The target is a DUF6957 domain-containing protein from Pseudomonadota. Its site is built from helices, loops and strands, and mixes hydrophobic side chains with acidic and basic ones. The binder is a nanobody, and both chains are numbered sequentially, without an antibody numbering scheme.

Target sequence: MDLTRLAKLFGGQGTPIDGCSLSAKEAALSAQEKYAPRPYCLVSDWTILDLEVNSDELMALHTRGLEPVLVYAPCVVLDSRGRYQPGDWVRTSFQIGFESSGFFLTKNTVYVLLGRGNRQWITIDDLDALVGQ

Starting nanobody: EVQLVESGGGLVQPGGSLRLSCAASGFTSPPRVMGWFRQAPGQEREFVALIVLAGGRTDYEDSAKGRFTISRDNAKNTVYLQMNSLKPEDTGVYFCAASLFDTRDVDAYSYWGQGTQVTVSS

Predicted starting complex, target first:
């Protein structure tokens, strides 16, 4: 991952948005209660990414029950299955659902978006930069 | 119509090598990535490797790093997976797939081949 490119991409361009107002402990309990046995991952300083797609790309996602939305988070707080350590970064899979209380659903994981974050548009080329080189 | 046709599978002893090929045809516009997924008996399809067609960036699942190499023939619509130092846990059906997105997410792959069997056994 290119940290310089990431800083330029996210340098104050997003729109502030509130996520989950629960404490990390309360959020973990809520995610487990609501979505068990699905794993959960608590993240902070997150950005919701709206991916600019054309009609063919949108159809490809919708056919599989996916939306052109992802989350990038530079700071994992807790991952229920230890796939990430605290302080790791994550870029999620595509969204299958999103609860206004800050629960971002992918097929395999519930991401709890702690506190405040941002939301912004990106292109597919910008998204490719997030997977690194 | 889009077709992905895998070949090169077979039976090989542990430590052996195989080279898988995937011939692609019928695309009106090129996909962003092509990749390989493996399905072991009783398991879900798992990501193995991908190549981004523009620029050639590659990505591998952890156990494949240093053993497998994905590559592409730019003059042909063909992608290869060179598999070296094969282990019994590499056994499975290998699928070629294509996506409009640079991703490891199996669900974001819209085009799939029929698969080729790889068996690593003494």
């Amino acid at each position: 991952m290119d940290l310089t490119r990431l800083a330029k991409l996210f340098g104050g361009q997003g729109t502030p948005i509130d996520g989950c107002s629960l404490s990390a402990k309360e959020a973990a309990l809520s995610a487990q209660e609501k979505y068990a046995p699905r794993p959960y991952c608590l993240v902070s300083d997150w950005t919701i990414l709206d991916l600019e797609v054309n009609s063919d790309e949108l159809m490809a996602l919708h056919t599989r029950g996916l939306e052109p939305v992802l989350v990038y988070a530079p700071c994992v707080v807790l991952d229920s299955r230890g796939r990430y350590q605290p302080g790791d970064w994550v870029r999620t899979s595509f969204q299958i659902g999103f609860e206004s209380s800050g629960f971002f659903l992918t097929k395999n994981t519930v991401y709890v978006l702690l506190g405040r974050g941002n939301r912004q548009w990106i292109t597919i080329d910008d998204l490719d930069a997030l997977v690194g080189q | 119509e889009v077709q992905l046709v895998e070949s090169g599978g077979g039976l090989v002893q542990p430590g052996g090598s195989l080279r898988l090929s995937c011939a692609a045809s019928g695309f009106t516009s090129p996909p962003r990535v092509m990749g390989w997924f493996r399905q072991a008996p009783g398991q879900e399809r798992e990501f193995v490797a991908l190549i981004v067609l523009a620029g050639g960036r590659t990505d591998y699942e952890d156990s494949a790093k240093g053993r497998f190499t994905i590559s592409r023939d730019n003059a042909k619509n063909t992608v290869y997976l060179q598999m070296n130092s094969l282990k019994p846990e590499d056994t499975g059906v290998y699928f070629c797939a294509a996506s409009l997105f640079d991703t490891r997410d199996v669900d974001a792959y819209s085009y799939w081949g029929q698969g080729t069997q790889v068996t690593v056994s003494s």

At the outset, the nanobody's CDR3 lies against target residues including Leu61, Phe94 and Ile124, while CDR1 reaches the target's Asp125 and Asp128. All structures and outcomes here come from computational prediction, not from an assay. Each trial makes replacements in the baseline, the best nanobody so far, and is judged against it.

The first trial is Thr103Gly/Asp105Glu, in CDR3. Thr103 has no lasting contact with the target, whereas Asp105 hydrogen-bonds to target Ser93. Predicted affinity is far lower, and no reliable binding pose emerges. Glycine may loosen the loop, or the longer acid may fit poorly, but the two effects cannot be separated.

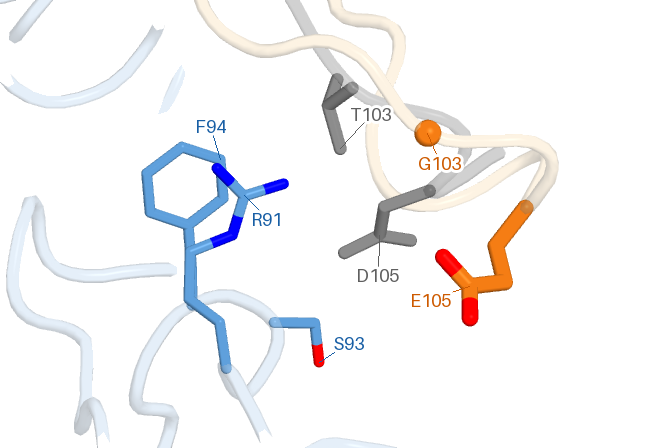
Thr103Gly/Asp105Glu is shown near target Arg91, Ser93 and Phe94, with old side chains gray, new ones orange and target residues blue. The close-ups each come from a single predicted structure, whose polar contacts are dashed; the text counts only contacts that most of the models share.

Arg32Ile replaces a CDR1 arginine that rests against target Ile124 and forms salt bridges with Asp125 and Asp128. The variant comes out far behind in the prediction and cannot be placed with confidence. This baseline probably relies on pairing a positive charge with those acids.

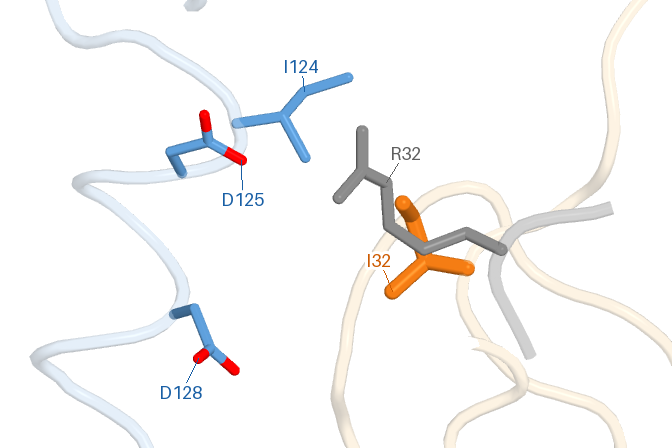
Arg32Ile is shown beside target Ile124, Asp125 and Asp128.

Arg32Met puts a flexible, uncharged chain in place of the same salt-bridging arginine. The modelled interaction gets much weaker, again with no dependable pose. Length and flexibility apparently cannot substitute for charge in this setting.

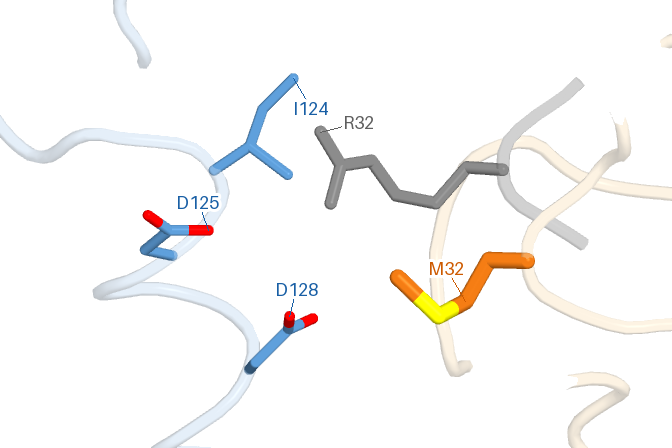
Arg32Met appears with target Ile124, Asp125 and Asp128.

Asp102Asn changes a CDR3 acid that lies against another acid, the target's Asp128. Predicted affinity is higher. The asparagine hydrogen-bonds to Asp128 and makes a backbone hydrogen bond with target Arg91, while binder Thr103 now meets target Phe94. The amide likely relieves charge repulsion while preserving the shape, and it joins the baseline.

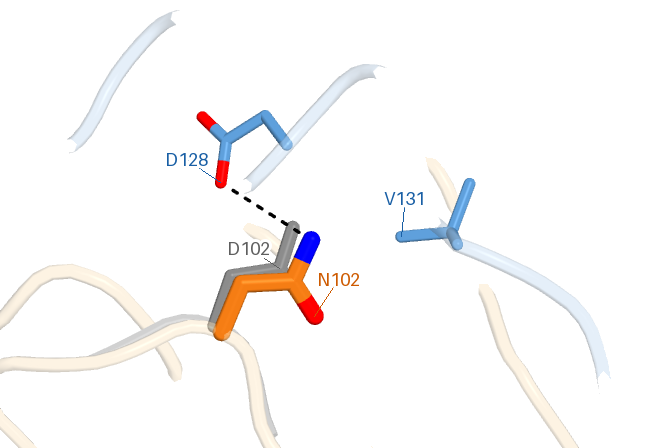
Asp102Asn is drawn with target Asp128 and Val131.

Ser110Asp alters a CDR3 serine that only grazes target Ala60 and Arg64. It underperforms in silico. Although the aspartate forms a salt bridge with Arg64, contacts rearrange elsewhere: binder Phe101 leaves target Val53, and binder Asp107 leaves target Leu66. The ion pair may not repay the cost of bringing a carboxylate near a partly hydrophobic surface.

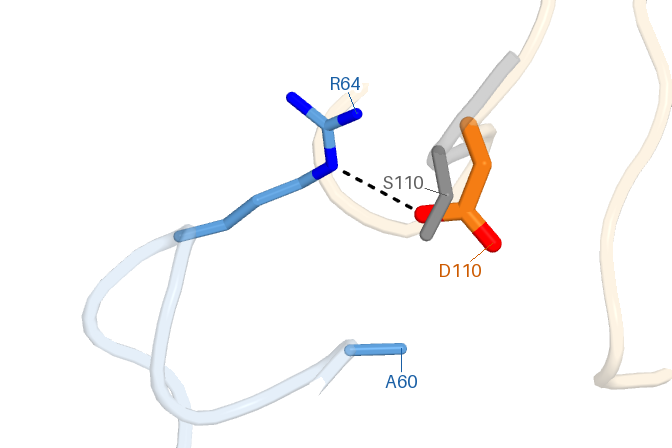
Ser110Asp is shown next to target Ala60 and Arg64.

Phe101Tyr/Ser110Glu changes that lightly engaged serine together with a CDR3 ring nestled among target Leu51, Val53, Glu57, Leu61, Phe94 and Ile124. The modelled interaction gets far weaker, leaving no trustworthy arrangement of the complex. A buried hydroxyl, the added acid or both could be responsible.

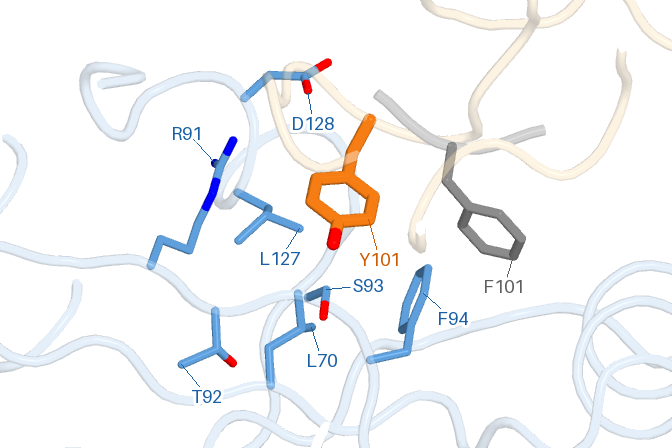
Phe101Tyr is shown amid target residues including Leu70, Arg91, Phe94 and Leu127.

Phe101Leu exchanges the ring in that largely hydrophobic cluster for a smaller aliphatic group. Predicted affinity is about the same, and the baseline keeps phenylalanine. The pose shifts, with leucine against target Leu70 and Phe94. Binder Ser29 and Asp105 gain hydrogen bonds to target Asn54 and Asn108, respectively, while binder Arg32 loses its salt bridge to Asp125. Gains and losses seem to cancel.

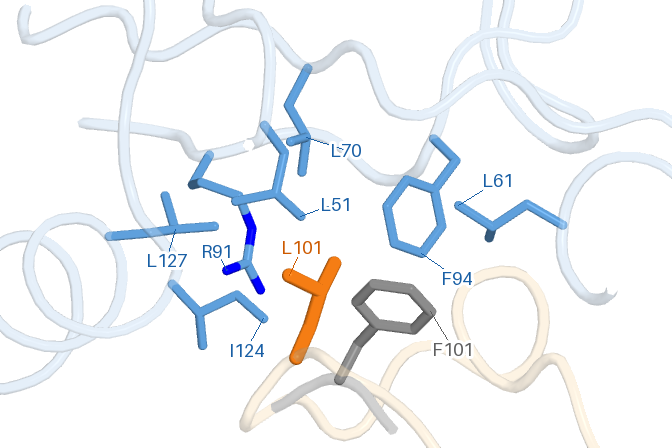
Phe101Leu appears among target residues including Leu51, Leu61, Leu70 and Phe94.

Asn102Gln lengthens the amide residue that hydrogen-bonds with target Asp128 and Arg91. It comes out far behind in the prediction. With no credible pose to inspect, one can only suggest that the extra methylene carries the polar group out of register.

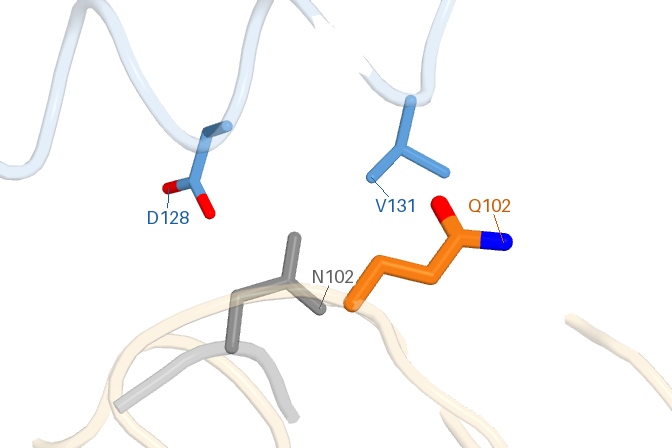
Asn102Gln is drawn beside target Asp128 and Val131.

Asp105Val puts a branched hydrocarbon where aspartate, in this baseline, leans on target Ser93. Predicted affinity is much lower, and the nanobody's placement becomes uncertain. The modest original contact does not explain so large an effect, though valine might distort the loop.

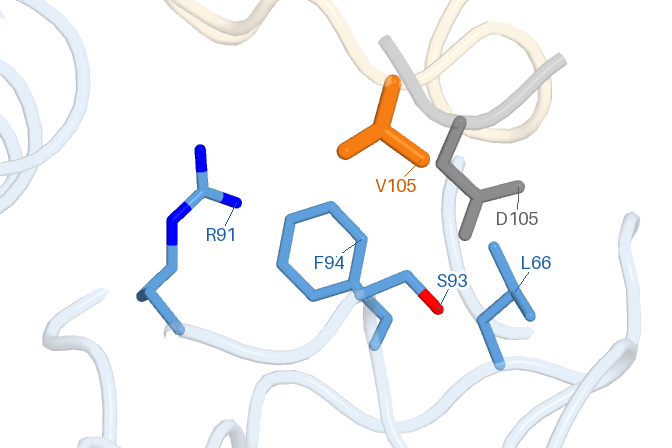
Asp105Val is shown with target Leu66, Arg91, Ser93 and Phe94.

Ser110Ile enlarges the serine that skims target Ala60 and Arg64. The modelled interaction gets much stronger, and the replacement is carried forward. Isoleucine fits against target Leu61, Arg64 and Phe94, probably burying nonpolar surface that serine leaves open. The nanobody also shifts: its Thr28 and Ser29 hydrogen-bond to target Asp56 and Asn54, respectively, and its Phe101 moves from target Leu51 and Val53 to Leu70.

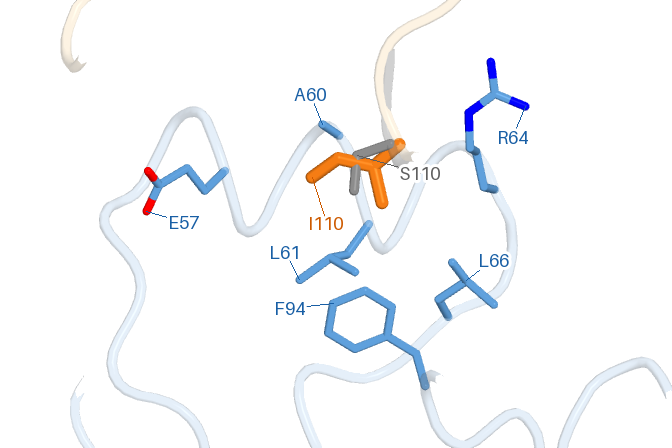
Ser110Ile is shown near target Leu61, Arg64 and Phe94, with the old binder laid onto the new pose.

Arg32Ile is now tried in this baseline, where the arginine still pairs with target Asp125 and Asp128. The two designs come out about level in the prediction, so arginine stays. Isoleucine contacts target Ile124 and Asp128, and binder Tyr109 gains a backbone hydrogen bond with target Arg64. The contrast with the earlier Arg32Ile trial suggests that Ile110 makes the interface less dependent on these salt bridges.

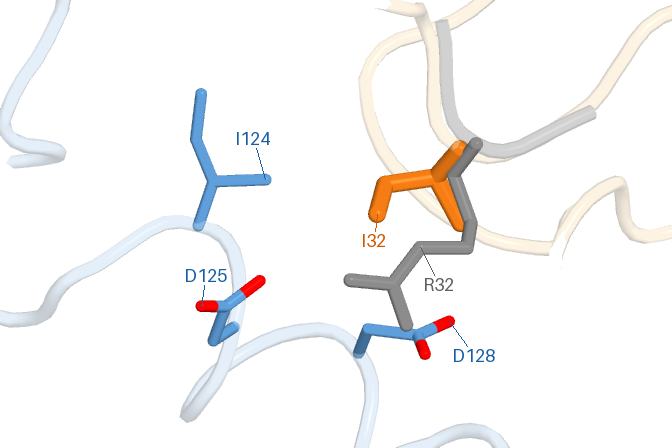
Arg32Ile is drawn against target Ile124, Asp125 and Asp128.

Thr103Ala trims a threonine that by now hydrogen-bonds to target Arg91. The variant underperforms in silico by a wide margin. Alanine scarcely reaches Arg91, so the lost bond is a plausible cause, perhaps along with a change in the loop's shape.

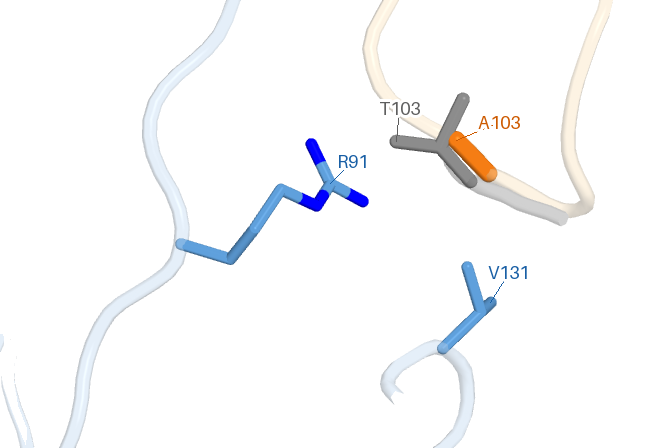
Thr103Ala appears with target Arg91 and Val131.

Arg57Ser/Ile110Leu changes a CDR2 arginine with no consistent target partner, plus the isoleucine lying on target Leu61, Arg64 and Phe94. Predicted affinity is lower. Ser57 is likewise unengaged, and leucine keeps those neighbours and adds Ala60, but binder Ser29 loses its hydrogen bond to target Asn54. Different branching may nudge the nanobody, although a contribution from Arg57Ser cannot be excluded.

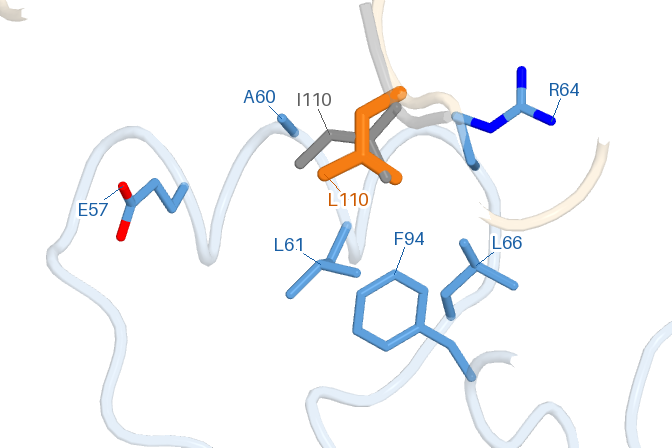
Ile110Leu is shown among target residues including Ala60, Leu61, Arg64 and Phe94.

Thr28Ser removes a methyl group from the CDR1 residue that hydrogen-bonds to target Asp56. The modelled interaction is essentially unchanged, and threonine is retained. Serine makes the same bond, which suggests that the methyl contributes little.

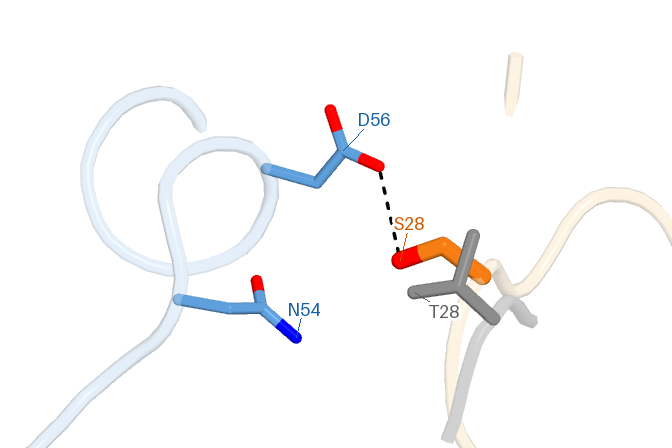
Thr28Ser is drawn near target Asn54 and Asp56.

Phe101Lys substitutes a charged chain for the ring, now seated against target Leu70, Arg91, Phe94 and Leu127. In the prediction it falls far behind. Lysine still touches Leu70 and Phe94 and hydrogen-bonds to the backbone of target Thr92, but its charge lies close to Arg91, and binder Ile110 loses contact with Phe94. Repulsion and charge burial probably outweigh the new bond.

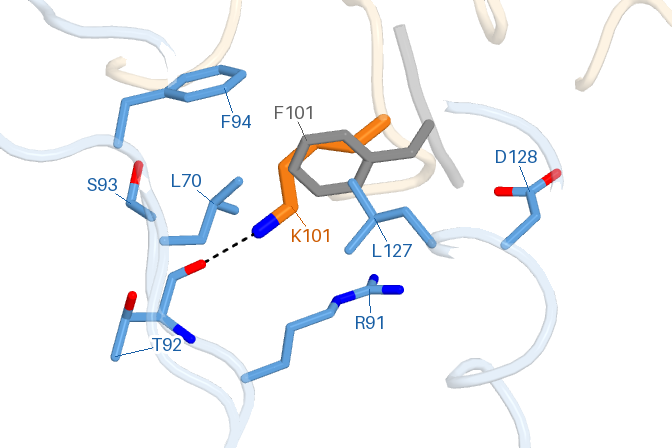
Phe101Lys appears with target residues including Leu70, Arg91, Thr92 and Phe94.

Arg32Lys/Asn102His changes both the arginine paired with target Asp125 and Asp128 and the asparagine that has a backbone hydrogen bond with Asp128. The pair outperforms the baseline in silico and is kept. Lysine lies along target Ile124, Asp125 and Asp128, retaining the salt bridge to Asp125, while histidine makes backbone hydrogen bonds with both Arg91 and Asp128. Either the packing or the bonding may help, and neither replacement can be credited alone.

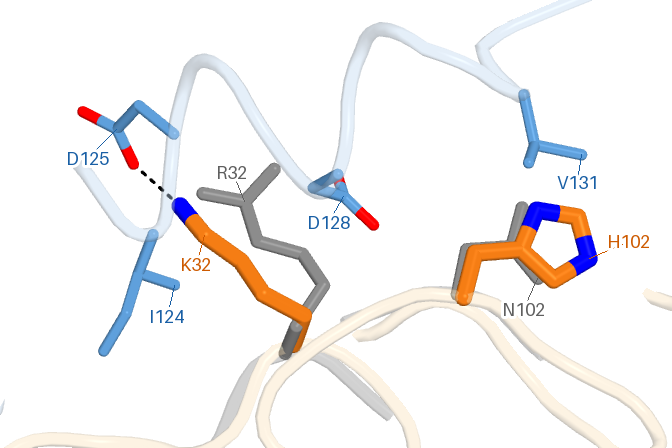
Arg32Lys/Asn102His is shown with target Ile124, Asp125, Asp128 and Val131.

Phe101His/Tyr109Gly alters the ring held among target Leu70, Arg91, Phe94, Leu127 and Asp128, along with a CDR3 tyrosine that just brushes target Arg64. Predicted affinity is far lower, and no convincing pose results. Histidine may be too polar for the pocket, or glycine may leave the loop too mobile.

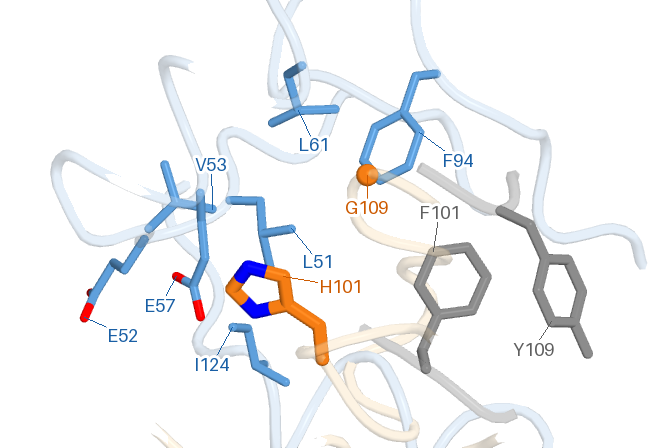
Phe101His/Tyr109Gly is laid onto the earlier design's pose, near target residues including Leu51, Leu61, Phe94 and Ile124.

The best design overall is the starting nanobody with Arg32Lys/Asp102His/Ser110Ile. Its predicted affinity is far higher than that of the start, and its interface is modelled with confidence.

Final nanobody: EVQLVESGGGLVQPGGSLRLSCAASGFTSPPKVMGWFRQAPGQEREFVALIVLAGGRTDYEDSAKGRFTISRDNAKNTVYLQMNSLKPEDTGVYFCAASLFHTRDVDAYIYWGQGTQVTVSS

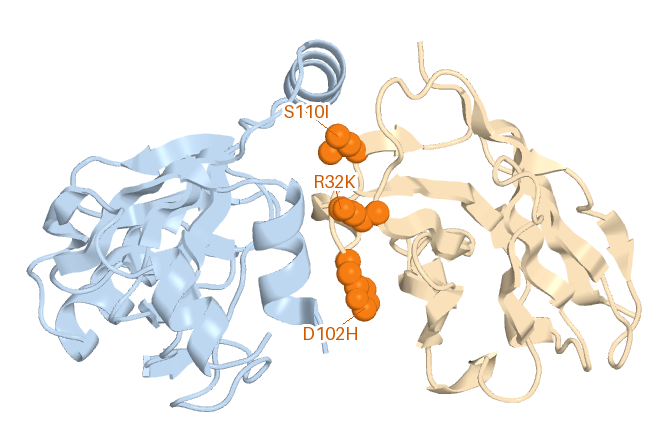
The whole final complex is shown with the target pale blue, the binder pale orange and the side chains that differ from the start as orange spheres.

Against this target, the predictions favor hydrophobic CDR3 anchors around the target's Phe94. Isoleucine at binder position 110 covers target Leu61 and Arg64, and phenylalanine at 101 reaches target Leu70 and Leu127, with leucine at 101 comparable in the one baseline where it is tried.

Around these anchors, the predictions favor polar binder residues: asparagine at 102, or histidine together with Lys32, facing target Arg91 and Asp128, with Thr103 and Asp105 left in place. Hydroxyl-bearing residues at 28 and 29 meet target Asp56 and Asn54. A positive charge at 32 complements the target's Asp125 and appears to matter most when Ile110 is absent.

The predictions disfavor an acid at 102 or 110, lysine at 101, glutamine at 102, alanine at 103 and valine at 105. Polar rings at 101 and glycines at 103 or 109 are also suspect, although they are seen only alongside other replacements.